# Minibinder design against a DUF3846 domain-containing protein

The target is a DUF3846 domain-containing protein.

Target sequence: MIHLFISDTGQAHFVATHDETLSALQTMVDGLIEYHPCVNALQGLDCWVNEEAGFRPEFFTNYVASYETNLPLRGSAVFSRSNEQGETIGLTDDDIKTITDLMDVSEGLAAPEYQKYLHNNRADKPDLSWIREFHDRRKEEYREANVLR

Starting binder sequence: MERTEEEERIDRELLAKLAEVKEAYKKIVEEGASPEAMEEKRRLVFEATKISDELEMRLRARR

Folding the sequences together gives this model.
């Protein structure tokens, strides 16, 4: 299934997942997840953020997530779709088209895992390590900015 | 751009206050899911968010 990952630095990526949806969402937001419904341009989608983002000073305001939910949300955000049973099913083809029309997320600018998924449609399970590295880098950058004195 | 000693002191005080709010949050989480505990958890998250927003604003002003 495909999700939209938007970092708190404004970079948008389509991310493929196969199994363990909860673990994948937690990796993408770097912690336990909190649900918010999208009510604006992405109406009908789920927005997942870190439920303890207020305690993460290295997180920035996520302007897309904040606009879509009308809440002051921080950190990375994941946008996806659920069925009527509340199970995450990923973005539909129509959802992907809507998103690419709104954000200029071209296929050439998609996340490395999304590009790998498109080229190798029967290929390996998606790897979220680049998102973990992004979050680790943000923590290190914050520590350096506050220690270099 | 490097911080002055005063800027560094302010940032340390904000981080210390954030740590205090985080400890209070951990204790409320341990107390369970009563309506009062849930409301206090939301209040503590909101307070932490204000401190983190100020730290973000100060960091952006130096960069």
């Amino acid at each position: 299934m495909i999700h939209l990952f938007i970092s708190d630095t404004g970079q948008a990526h389509f991310v493929a997942t196969h199994d363990e949806t909860l673990s994948a969402l937690q990796t993408m937001v770097d912690g336990l997840i909190e649900y918010h419904p999208c009510v604006n341009a992405l109406q009908g989608l789920d927005c997942w953020v870190n439920e303890e983002a207020g305690f993460r000073p290295e997180f920035f305001t996520n302007y897309v997530a904040s606009y879509e939910t009308n809440l002051p949300l921080r950190g990375s955000a994941v946008f996806s779709r659920s069925n009527e049973q509340g199970e995450t099913i990923g973005l539909t083809d129509d959802d992907i088209k809507t998103i690419t029309d709104l954000m200029d997320v071209s296929e050439g600018l998609a996340a490395p895992e999304y590009q790998k998924y498109l080229h190798n449609n029967r290929a390996d399970k998606p790897d979220l390590s680049w998102i973990r590295e992004f979050h680790d880098r943000r923590k290190e950058e914050y520590r350096e900015a506050n220690v270099l004195r | 751009m490097e911080r002055t000693e005063e800027e560094e002191r302010i940032d340390r005080e904000l981080l210390a206050k954030l740590a205090e709010v985080k400890e209070a949050y951990k204790k409320i989480v341990e107390e369970g899911a009563s309506p009062e505990a849930m409301e206090e958890k939301r209040r503590l998250v909101f307070e932490a968010t204000k401190i983190s927003d100020e730290l973000e604003m100060r960091l952006r002003a130096r960069r």

All structures and binding outcomes here are computed predictions of the interface, and none has been measured.

## The N-terminal loop and the helical face

Design 1 makes the mutation Arg3Leu in the binder's N-terminal loop, where the arginine rests against target Asn146 and hydrogen-bonds to its backbone. Applied to the starting binder, Arg3Leu is predicted to disfavor binding, so the starting binder remains the current lead. The mutant cannot be placed reliably on the target. Losing a long, positively charged side chain is a plausible cause.

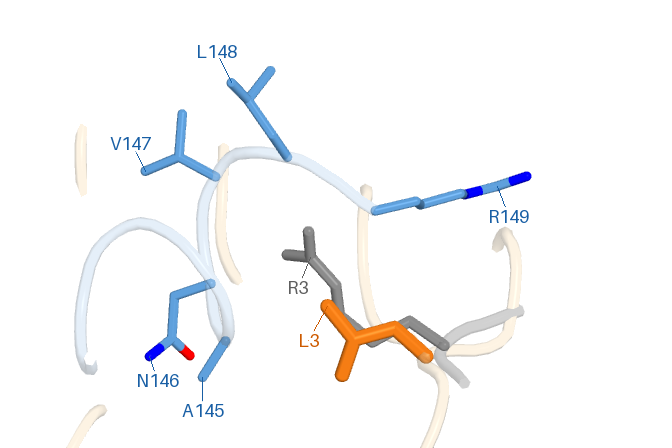
Arg3Leu is shown with the old side chain in gray, the new one in orange, and target residues Ala145 to Arg149 in blue. Throughout, dashed lines are the polar contacts of just the one model drawn; the text goes by what most predictions agree on, which may be fewer bonds.

Design 2 combines Leu18Glu, Ser52Ile and Leu59Phe. On binder helix 1, Leu18 lies against target Phe55 and Pro57. On helix 2, Ser52 hydrogen-bonds to the backbone of target Gly54, and Leu59 contacts target Phe60 and Tyr142. Here the mutations lower predicted binding sharply, leaving no dependable model of the complex. A charge on a nonpolar patch, a lost hydroxyl and added bulk could each contribute.

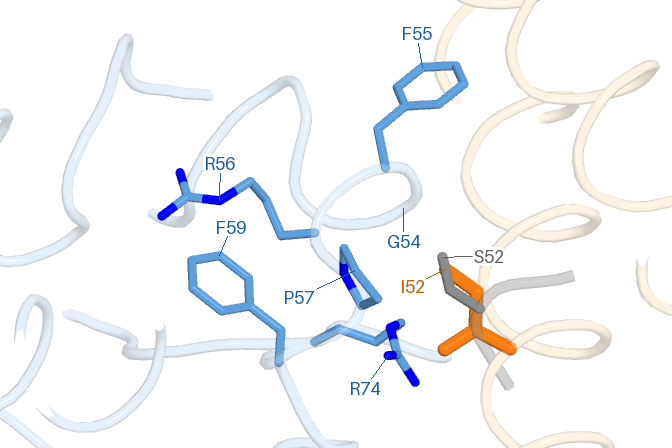
Ser52Ile is shown with target Gly54, Phe55, Pro57 and Arg74.

Design 3 makes Glu56Asp on helix 2. The glutamate lies against target Phe60, hydrogen-bonds to the backbone of target Thr61 and forms a salt bridge with target Arg74. After Glu56Asp, the binder is expected to hold the target far more loosely than the current lead does, and its placement is uncertain. Aspartate keeps the charge but is one methylene shorter, which suggests that reach matters here.

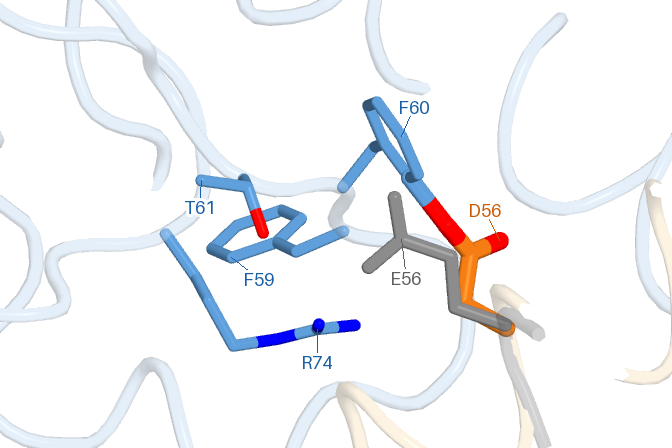
Glu56Asp is shown with target Phe60, Thr61 and Arg74.

## Helix 1 beside target Phe55

Design 4 makes Val21Lys on helix 1, where the valine contacts the ring of target Phe55. Applied to the current lead, Val21Lys is predicted to favor binding, and it is carried forward. The lysine only grazes Phe55, while binder Leu15 gains a contact with target Pro57. The lysine's own contacts do not explain the gain. The helix may settle a little differently, or a positive charge may suit a target region that includes Glu51 and Glu52.

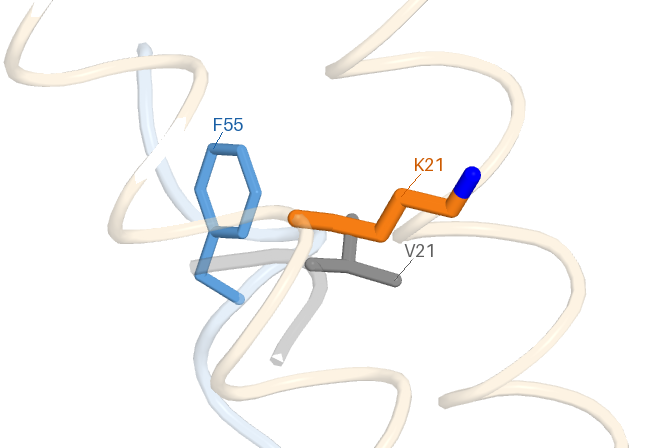
Val21Lys is shown beside target Phe55.

Design 5 makes Lys22Gln at the next position, which also touches target Phe55. Here the mutation keeps predicted binding steady, and it is not adopted. Glutamine lies against Phe55 as lysine did, so this contact probably needs only the carbon stem they share, with or without a charge.

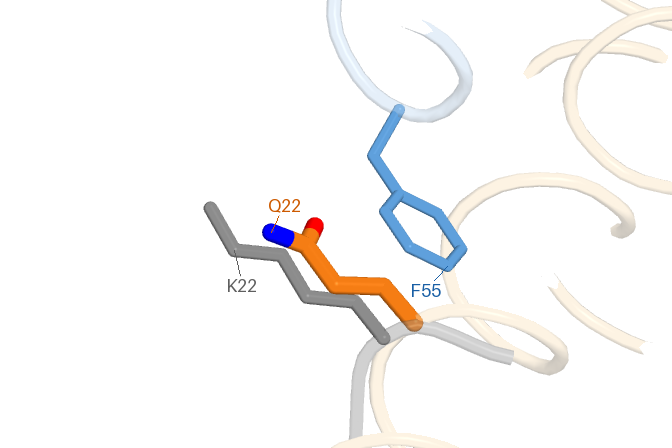
Lys22Gln is shown beside target Phe55.

Design 6 combines Tyr25Gln on helix 1 with Leu55Pro and Glu56Ser on helix 2. Binder Tyr25 rests on target Glu52 and Phe55, and Leu55 brushes target Pro57 and Tyr142. Binder Glu56 engages target Phe60, Arg74 and both the backbone and side chain of Thr61. After these mutations, the modelled hold on the target is far looser than the current lead's, and no reliable bound arrangement emerges. Removing an aromatic ring, putting proline in a helix and deleting a carboxylate are all possible causes that this design cannot separate.

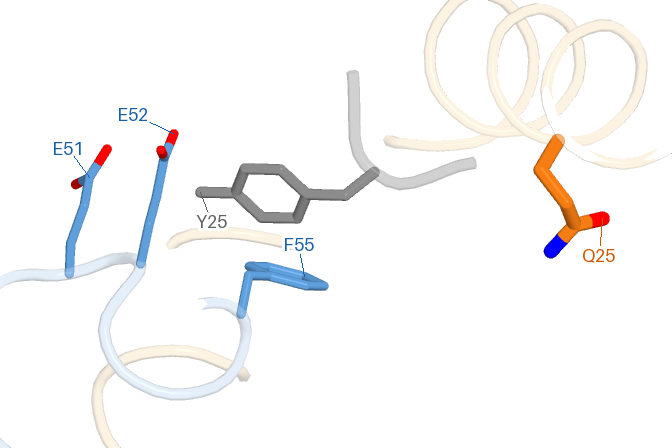
Tyr25Gln is overlaid on the earlier pose, with target Glu51, Glu52 and Phe55.

## Contacts near target Asn146, Thr61 and Pro57

Design 7 combines Arg3Ser, Asp11Arg and Arg62Thr. In the current lead, Arg3 touches target Asn146 and hydrogen-bonds to the backbones of Asn146 and Val147. Binder Asp11 on helix 1 and Arg62 on helix 2 have no lasting contact with the target. Applied to the current lead, the set is predicted to disfavor binding. Ser3 and Thr62 make no stable contact, and Arg11 only skims target Asn146. The change at position 3 may be responsible, in line with design 1, but the other mutations also alter charge.

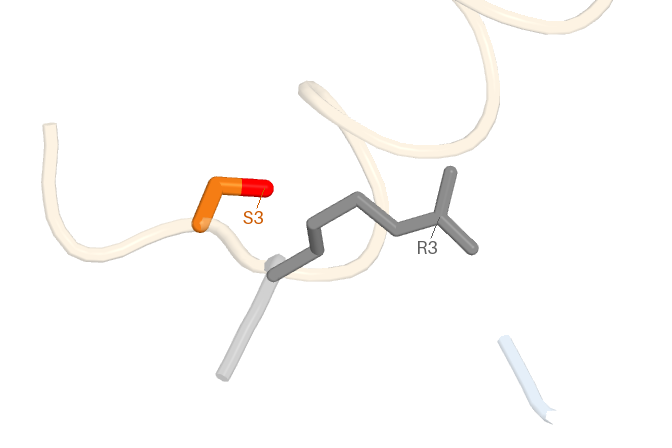
Arg3Ser is shown with the old binder overlaid on the new pose and no target residue near enough to draw.

Design 8 combines Arg3Leu, Tyr25Ile and Leu59Met. Arg3 binds the target backbone at Asn146 and Val147, Tyr25 covers target Glu52 and Phe55, and Leu59 meets target Phe60 and Tyr142. Here the mutations greatly lower computed binding, and the new contacts cannot be read with confidence. Arg3Leu alone has a milder effect in the starting binder, hinting that one or both of the other changes add to the cost.

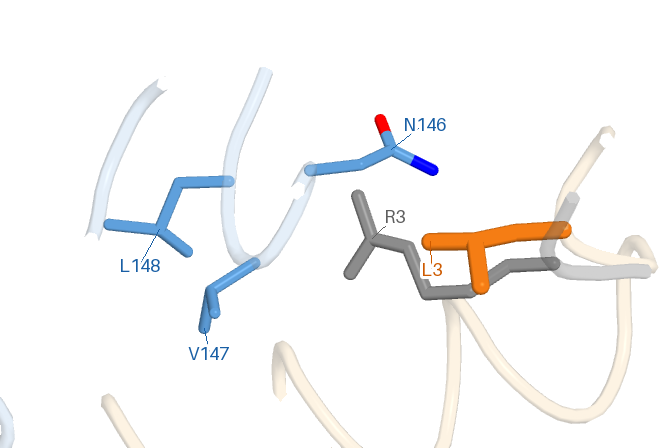
Arg3Leu is overlaid on the earlier pose, with target Asn146, Val147 and Leu148.

Design 9 makes Glu56Leu, replacing the side chain that links target Phe60, Thr61 and Arg74. After Glu56Leu, the binder is predicted to grip the target far more loosely than the current lead does, with no well-defined bound position. Leucine could in principle lie against Phe60, but its side chain forms neither hydrogen bonds nor salt bridges. Together with Glu56Asp, this suggests that the site needs both a carboxylate and the length to deliver it.

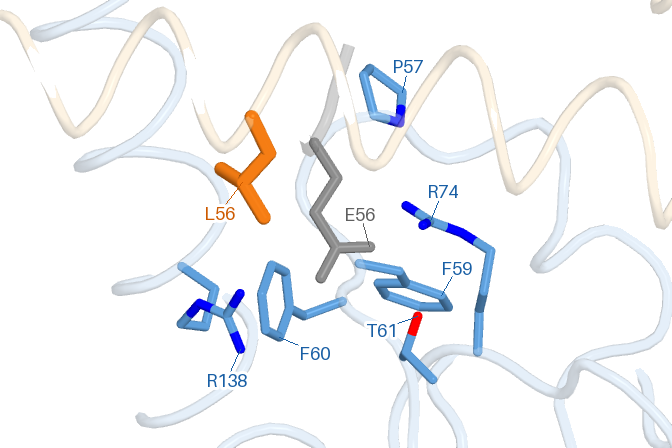
Glu56Leu is shown with target Pro57, Phe60, Thr61 and Arg74.

Design 10 makes Leu15Met on helix 1, where the leucine sits against target Pro57. Applied to the current lead, Leu15Met disfavors predicted binding. Methionine still contacts Pro57, so the contacts alone do not account for the drop. The branched, less flexible leucine may simply fit the proline ring better.

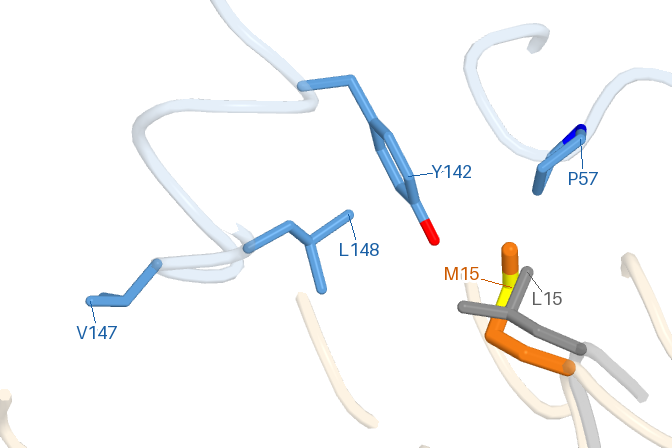
Leu15Met is shown with target Pro57, Tyr142, Val147 and Leu148.

## Helix 2 along target Gly54 and Phe55

Design 11 combines Asp11Glu, Ser52Asp and Leu55Glu. Binder Asp11 has no regular partner on the target, Ser52 hydrogen-bonds to the backbone of target Gly54, and Leu55 lightly touches target Pro57 and Tyr142. Here the mutations lower predicted binding steeply, and the complex is too uncertain to inspect. One possible reason is that the new carboxylates at 52 and 55 would shed water to sit against backbone and nonpolar rings, with little in return.

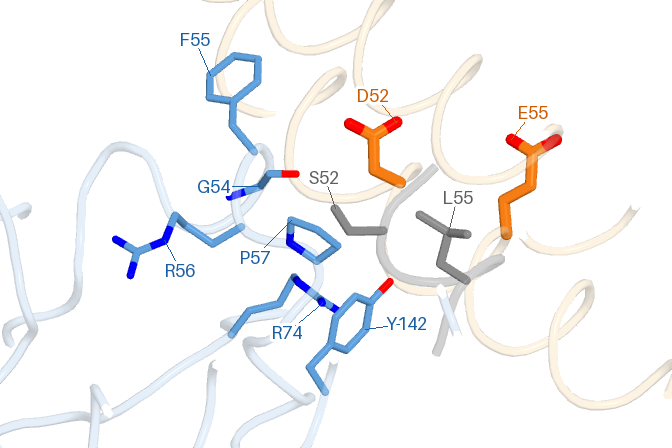
Ser52Asp and Leu55Glu are overlaid on the earlier pose, with target Gly54, Pro57, Arg74 and Tyr142.

Design 12 makes Ala48Ile, Ser52Gly and Leu59Ile, all on helix 2. Ala48 nestles against target Gly54 and Phe55, Ser52 bonds to the Gly54 backbone, and Leu59 contacts target Phe60 and Tyr142. After these mutations, the binder is expected to hold on far more weakly than the current lead, and it cannot be positioned with confidence. Crowding at 48 or the missing hydroxyl at 52 could be responsible. Each new residue also favors a helix less than the one it replaces.

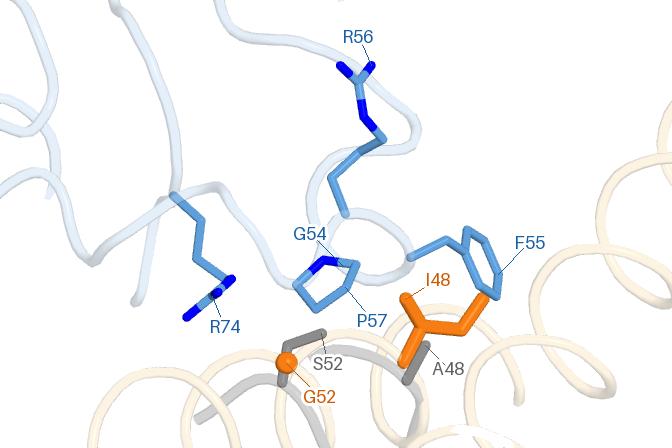
Ser52Gly and Ala48Ile are overlaid on the earlier pose, with target Gly54, Phe55, Pro57 and Arg74.

Design 13 makes Ala48Leu alone, at the methyl group facing target Gly54 and Phe55. Applied to the current lead, Ala48Leu is predicted to disfavor binding strongly, and it yields no trustworthy complex. Leucine is comfortable in helices, so size is the likelier problem. Alanine lets the helix approach the target backbone closely, and a larger side chain probably holds the two apart.

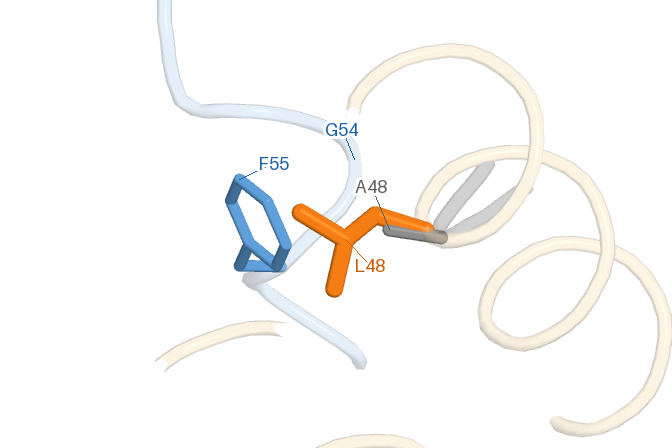
Ala48Leu is overlaid on the earlier pose, with target Gly54 and Phe55.

Design 14 combines Arg3Phe, Val45Thr and Leu59Gly. Arg3 reaches target Asn146 and Val147, Val45 on helix 2 touches target Phe55, and Leu59 lies against target Phe60 and Tyr142. Here the mutations lower modelled binding by a large margin, leaving the binding mode unresolved. Glycine removes a nonpolar side chain and may fray the helix, but the lost charge at 3 and the added hydroxyl at 45 cannot be ruled out.

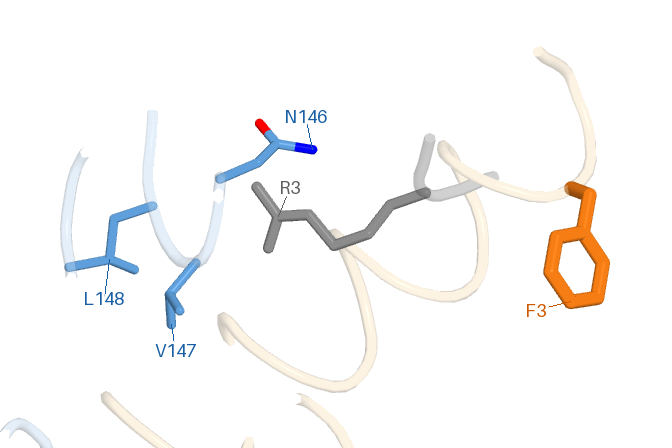
Arg3Phe is overlaid on the earlier pose, with target Asn146, Val147 and Leu148.

Design 15 makes Val45Lys alone, replacing a valine whose target partner is Phe55. After Val45Lys, the binder is predicted to hold the target more tightly than the current lead does, and the mutation is carried forward with Val21Lys. Lys45 keeps the Phe55 contact, forms a salt bridge with target Glu34 and hydrogen-bonds to the backbone of target Glu51. Binder Glu56 also settles against target Thr61. The lysine's carbon stem probably does the valine's job while its amine reaches polar partners farther away.

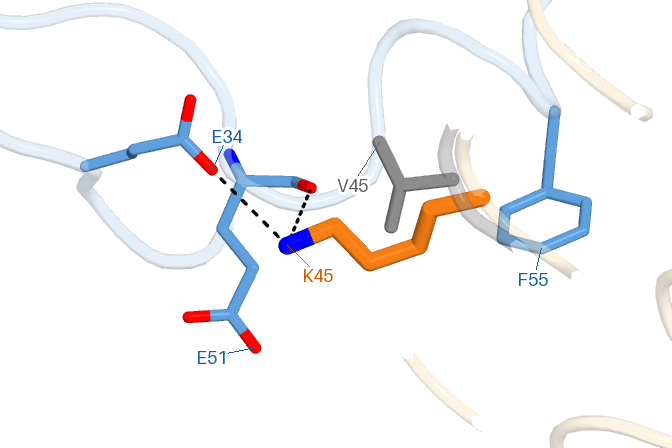
Val45Lys is shown with target Glu34, Glu51 and Phe55.

Design 16 makes Ala48Gly, removing the methyl group that rests on target Gly54 and Phe55. Applied to the current lead, Ala48Gly is predicted to be binding-neutral, and alanine stays. Glycine only grazes those residues, and binder Lys45 loses its hydrogen bond to target Glu51. In exchange, binder Lys21 contacts Phe55, binder Tyr25 hydrogen-bonds to Glu51, and the backbones of binder Thr49 and target Gly54 form a hydrogen bond. These shifts appear to cancel, consistent with position 48 mainly needing to be small.

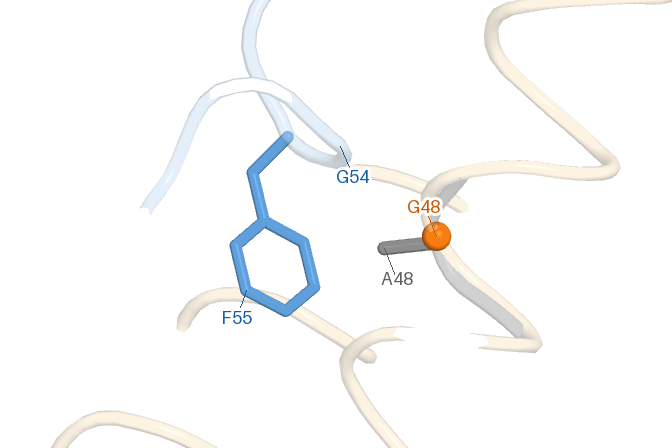
Ala48Gly is shown with target Gly54 and Phe55.

## The rim of the interface

Design 17 combines Lys22Gln, Ile28Val and Asp53Phe. On helix 1, Lys22 touches target Phe55 and Ile28 has no persistent target contact. On helix 2, Asp53 forms a salt bridge with target Arg74. Here the mutations raise predicted binding, and all three enter the current lead.

Gln22 keeps the Phe55 contact, Val28 still has no partner, and Phe53 gives up the salt bridge and only brushes target Thr61 and Arg74. Nearby, binder Thr49 now meets target Pro72, and binder Ser52 rests against Arg74 and hydrogen-bonds to it through its own backbone. A closer seating of helix 2 may explain the gain. Lys22Gln alone is neutral in an earlier lead, but neither of the other mutations is isolated, so the credit belongs to the set.

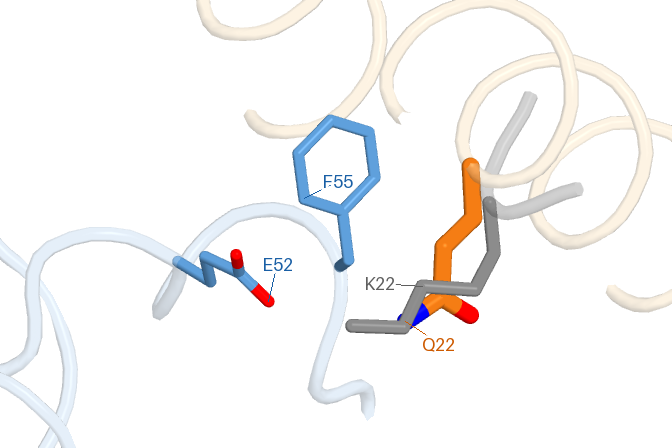
Lys22Gln is shown with target Glu52 and Phe55.

Design 18 makes Phe53Tyr, adding a hydroxyl to the ring that skims target Thr61 and Arg74. After Phe53Tyr, the binder is expected to hold the target about as tightly as the current lead does, so phenylalanine stays. Tyrosine makes the same light contacts, and binder Glu8 gains packing against target Arg149. The hydroxyl apparently finds no useful partner.

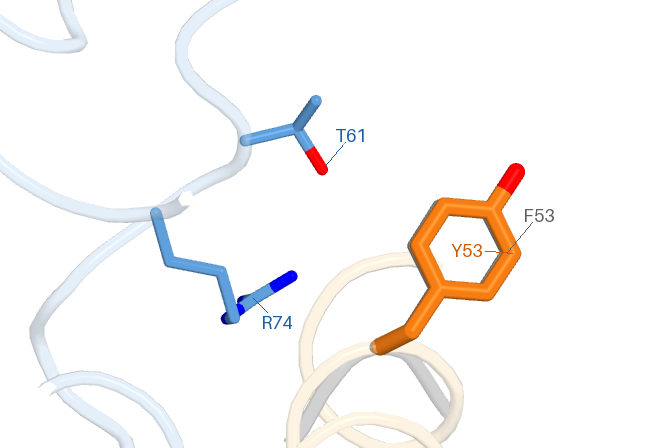
Phe53Tyr is shown with target Thr61 and Arg74.

Design 19 makes Arg3Lys in the N-terminal loop, where the arginine touches target Asn146 and hydrogen-bonds to its backbone. Applied to the current lead, Arg3Lys is computed to be binding-neutral, and it is not adopted. Lysine makes no lasting contact with the target, so the arginine's contacts seem dispensable in this lead. Every design with an uncharged residue at position 3 fares worse, which hints that charge matters more, although those designs come from earlier leads and most carry other mutations.

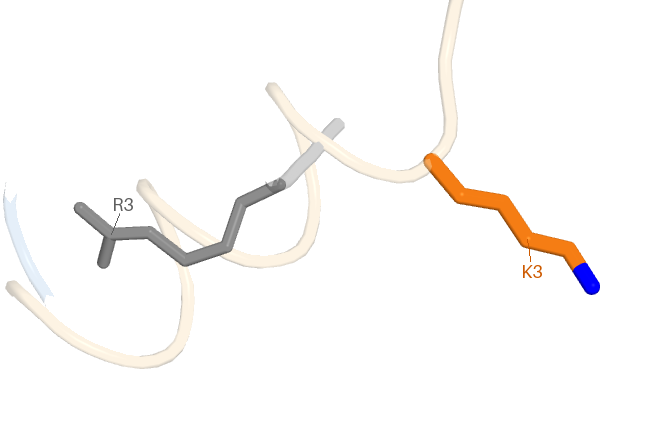
Arg3Lys is shown with the old binder overlaid on the new pose and no target residue near enough to draw.

## The whole interface

The best design overall is design 17, which carries Val21Lys, Lys22Gln, Ile28Val, Val45Lys and Asp53Phe. Its predicted binding is far better than the starting binder's, and its interface is modelled with confidence.

Final binder sequence: MERTEEEERIDRELLAKLAEKQEAYKKVVEEGASPEAMEEKRRLKFEATKISFELEMRLRARR

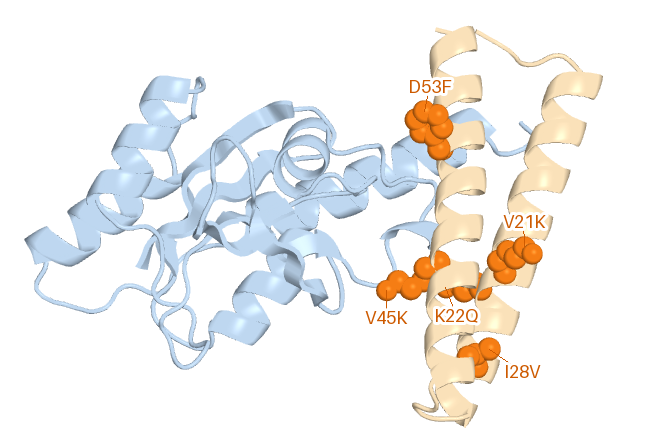
The final complex is shown with the target in pale blue, the binder in pale orange, and the side chains that differ from the start as orange spheres.

The predictions favor a binder that covers target Phe55 and Pro57 with nonpolar surface, supplied here by binder Leu15, Leu18 and Tyr25. Leucine does better than methionine at 15. Binder Leu59 covers a separate patch at target Phe60, Tyr142 and Ala145. Positions 18, 25 and 59 change only in combinations, so their individual needs are less certain. Around Phe55, long side chains with polar tips do well: lysine is favored over valine at 21 and at 45, where it also reaches target Glu34 and Glu51, and either lysine or glutamine serves at 22.

On helix 2, the clearest predicted needs are glutamate at 56, to reach target Thr61 and Arg74, and alanine or glycine at 48, to fit against target Gly54 and Phe55. Serine at 52 is worth keeping for its hydrogen bond to Gly54, though it is never changed alone. The salt bridge from binder position 53 appears optional, with phenylalanine and tyrosine doing about equally well there. In the N-terminal loop, arginine or lysine suits position 3.

The predictions argue against shortening Glu56 or removing its charge, adding bulk at 48, and leaving position 3 uncharged. On the weaker evidence of combined mutations, they also discourage acidic residues at 18, 52 and 55, proline within helix 2, and replacing Tyr25 or Leu59.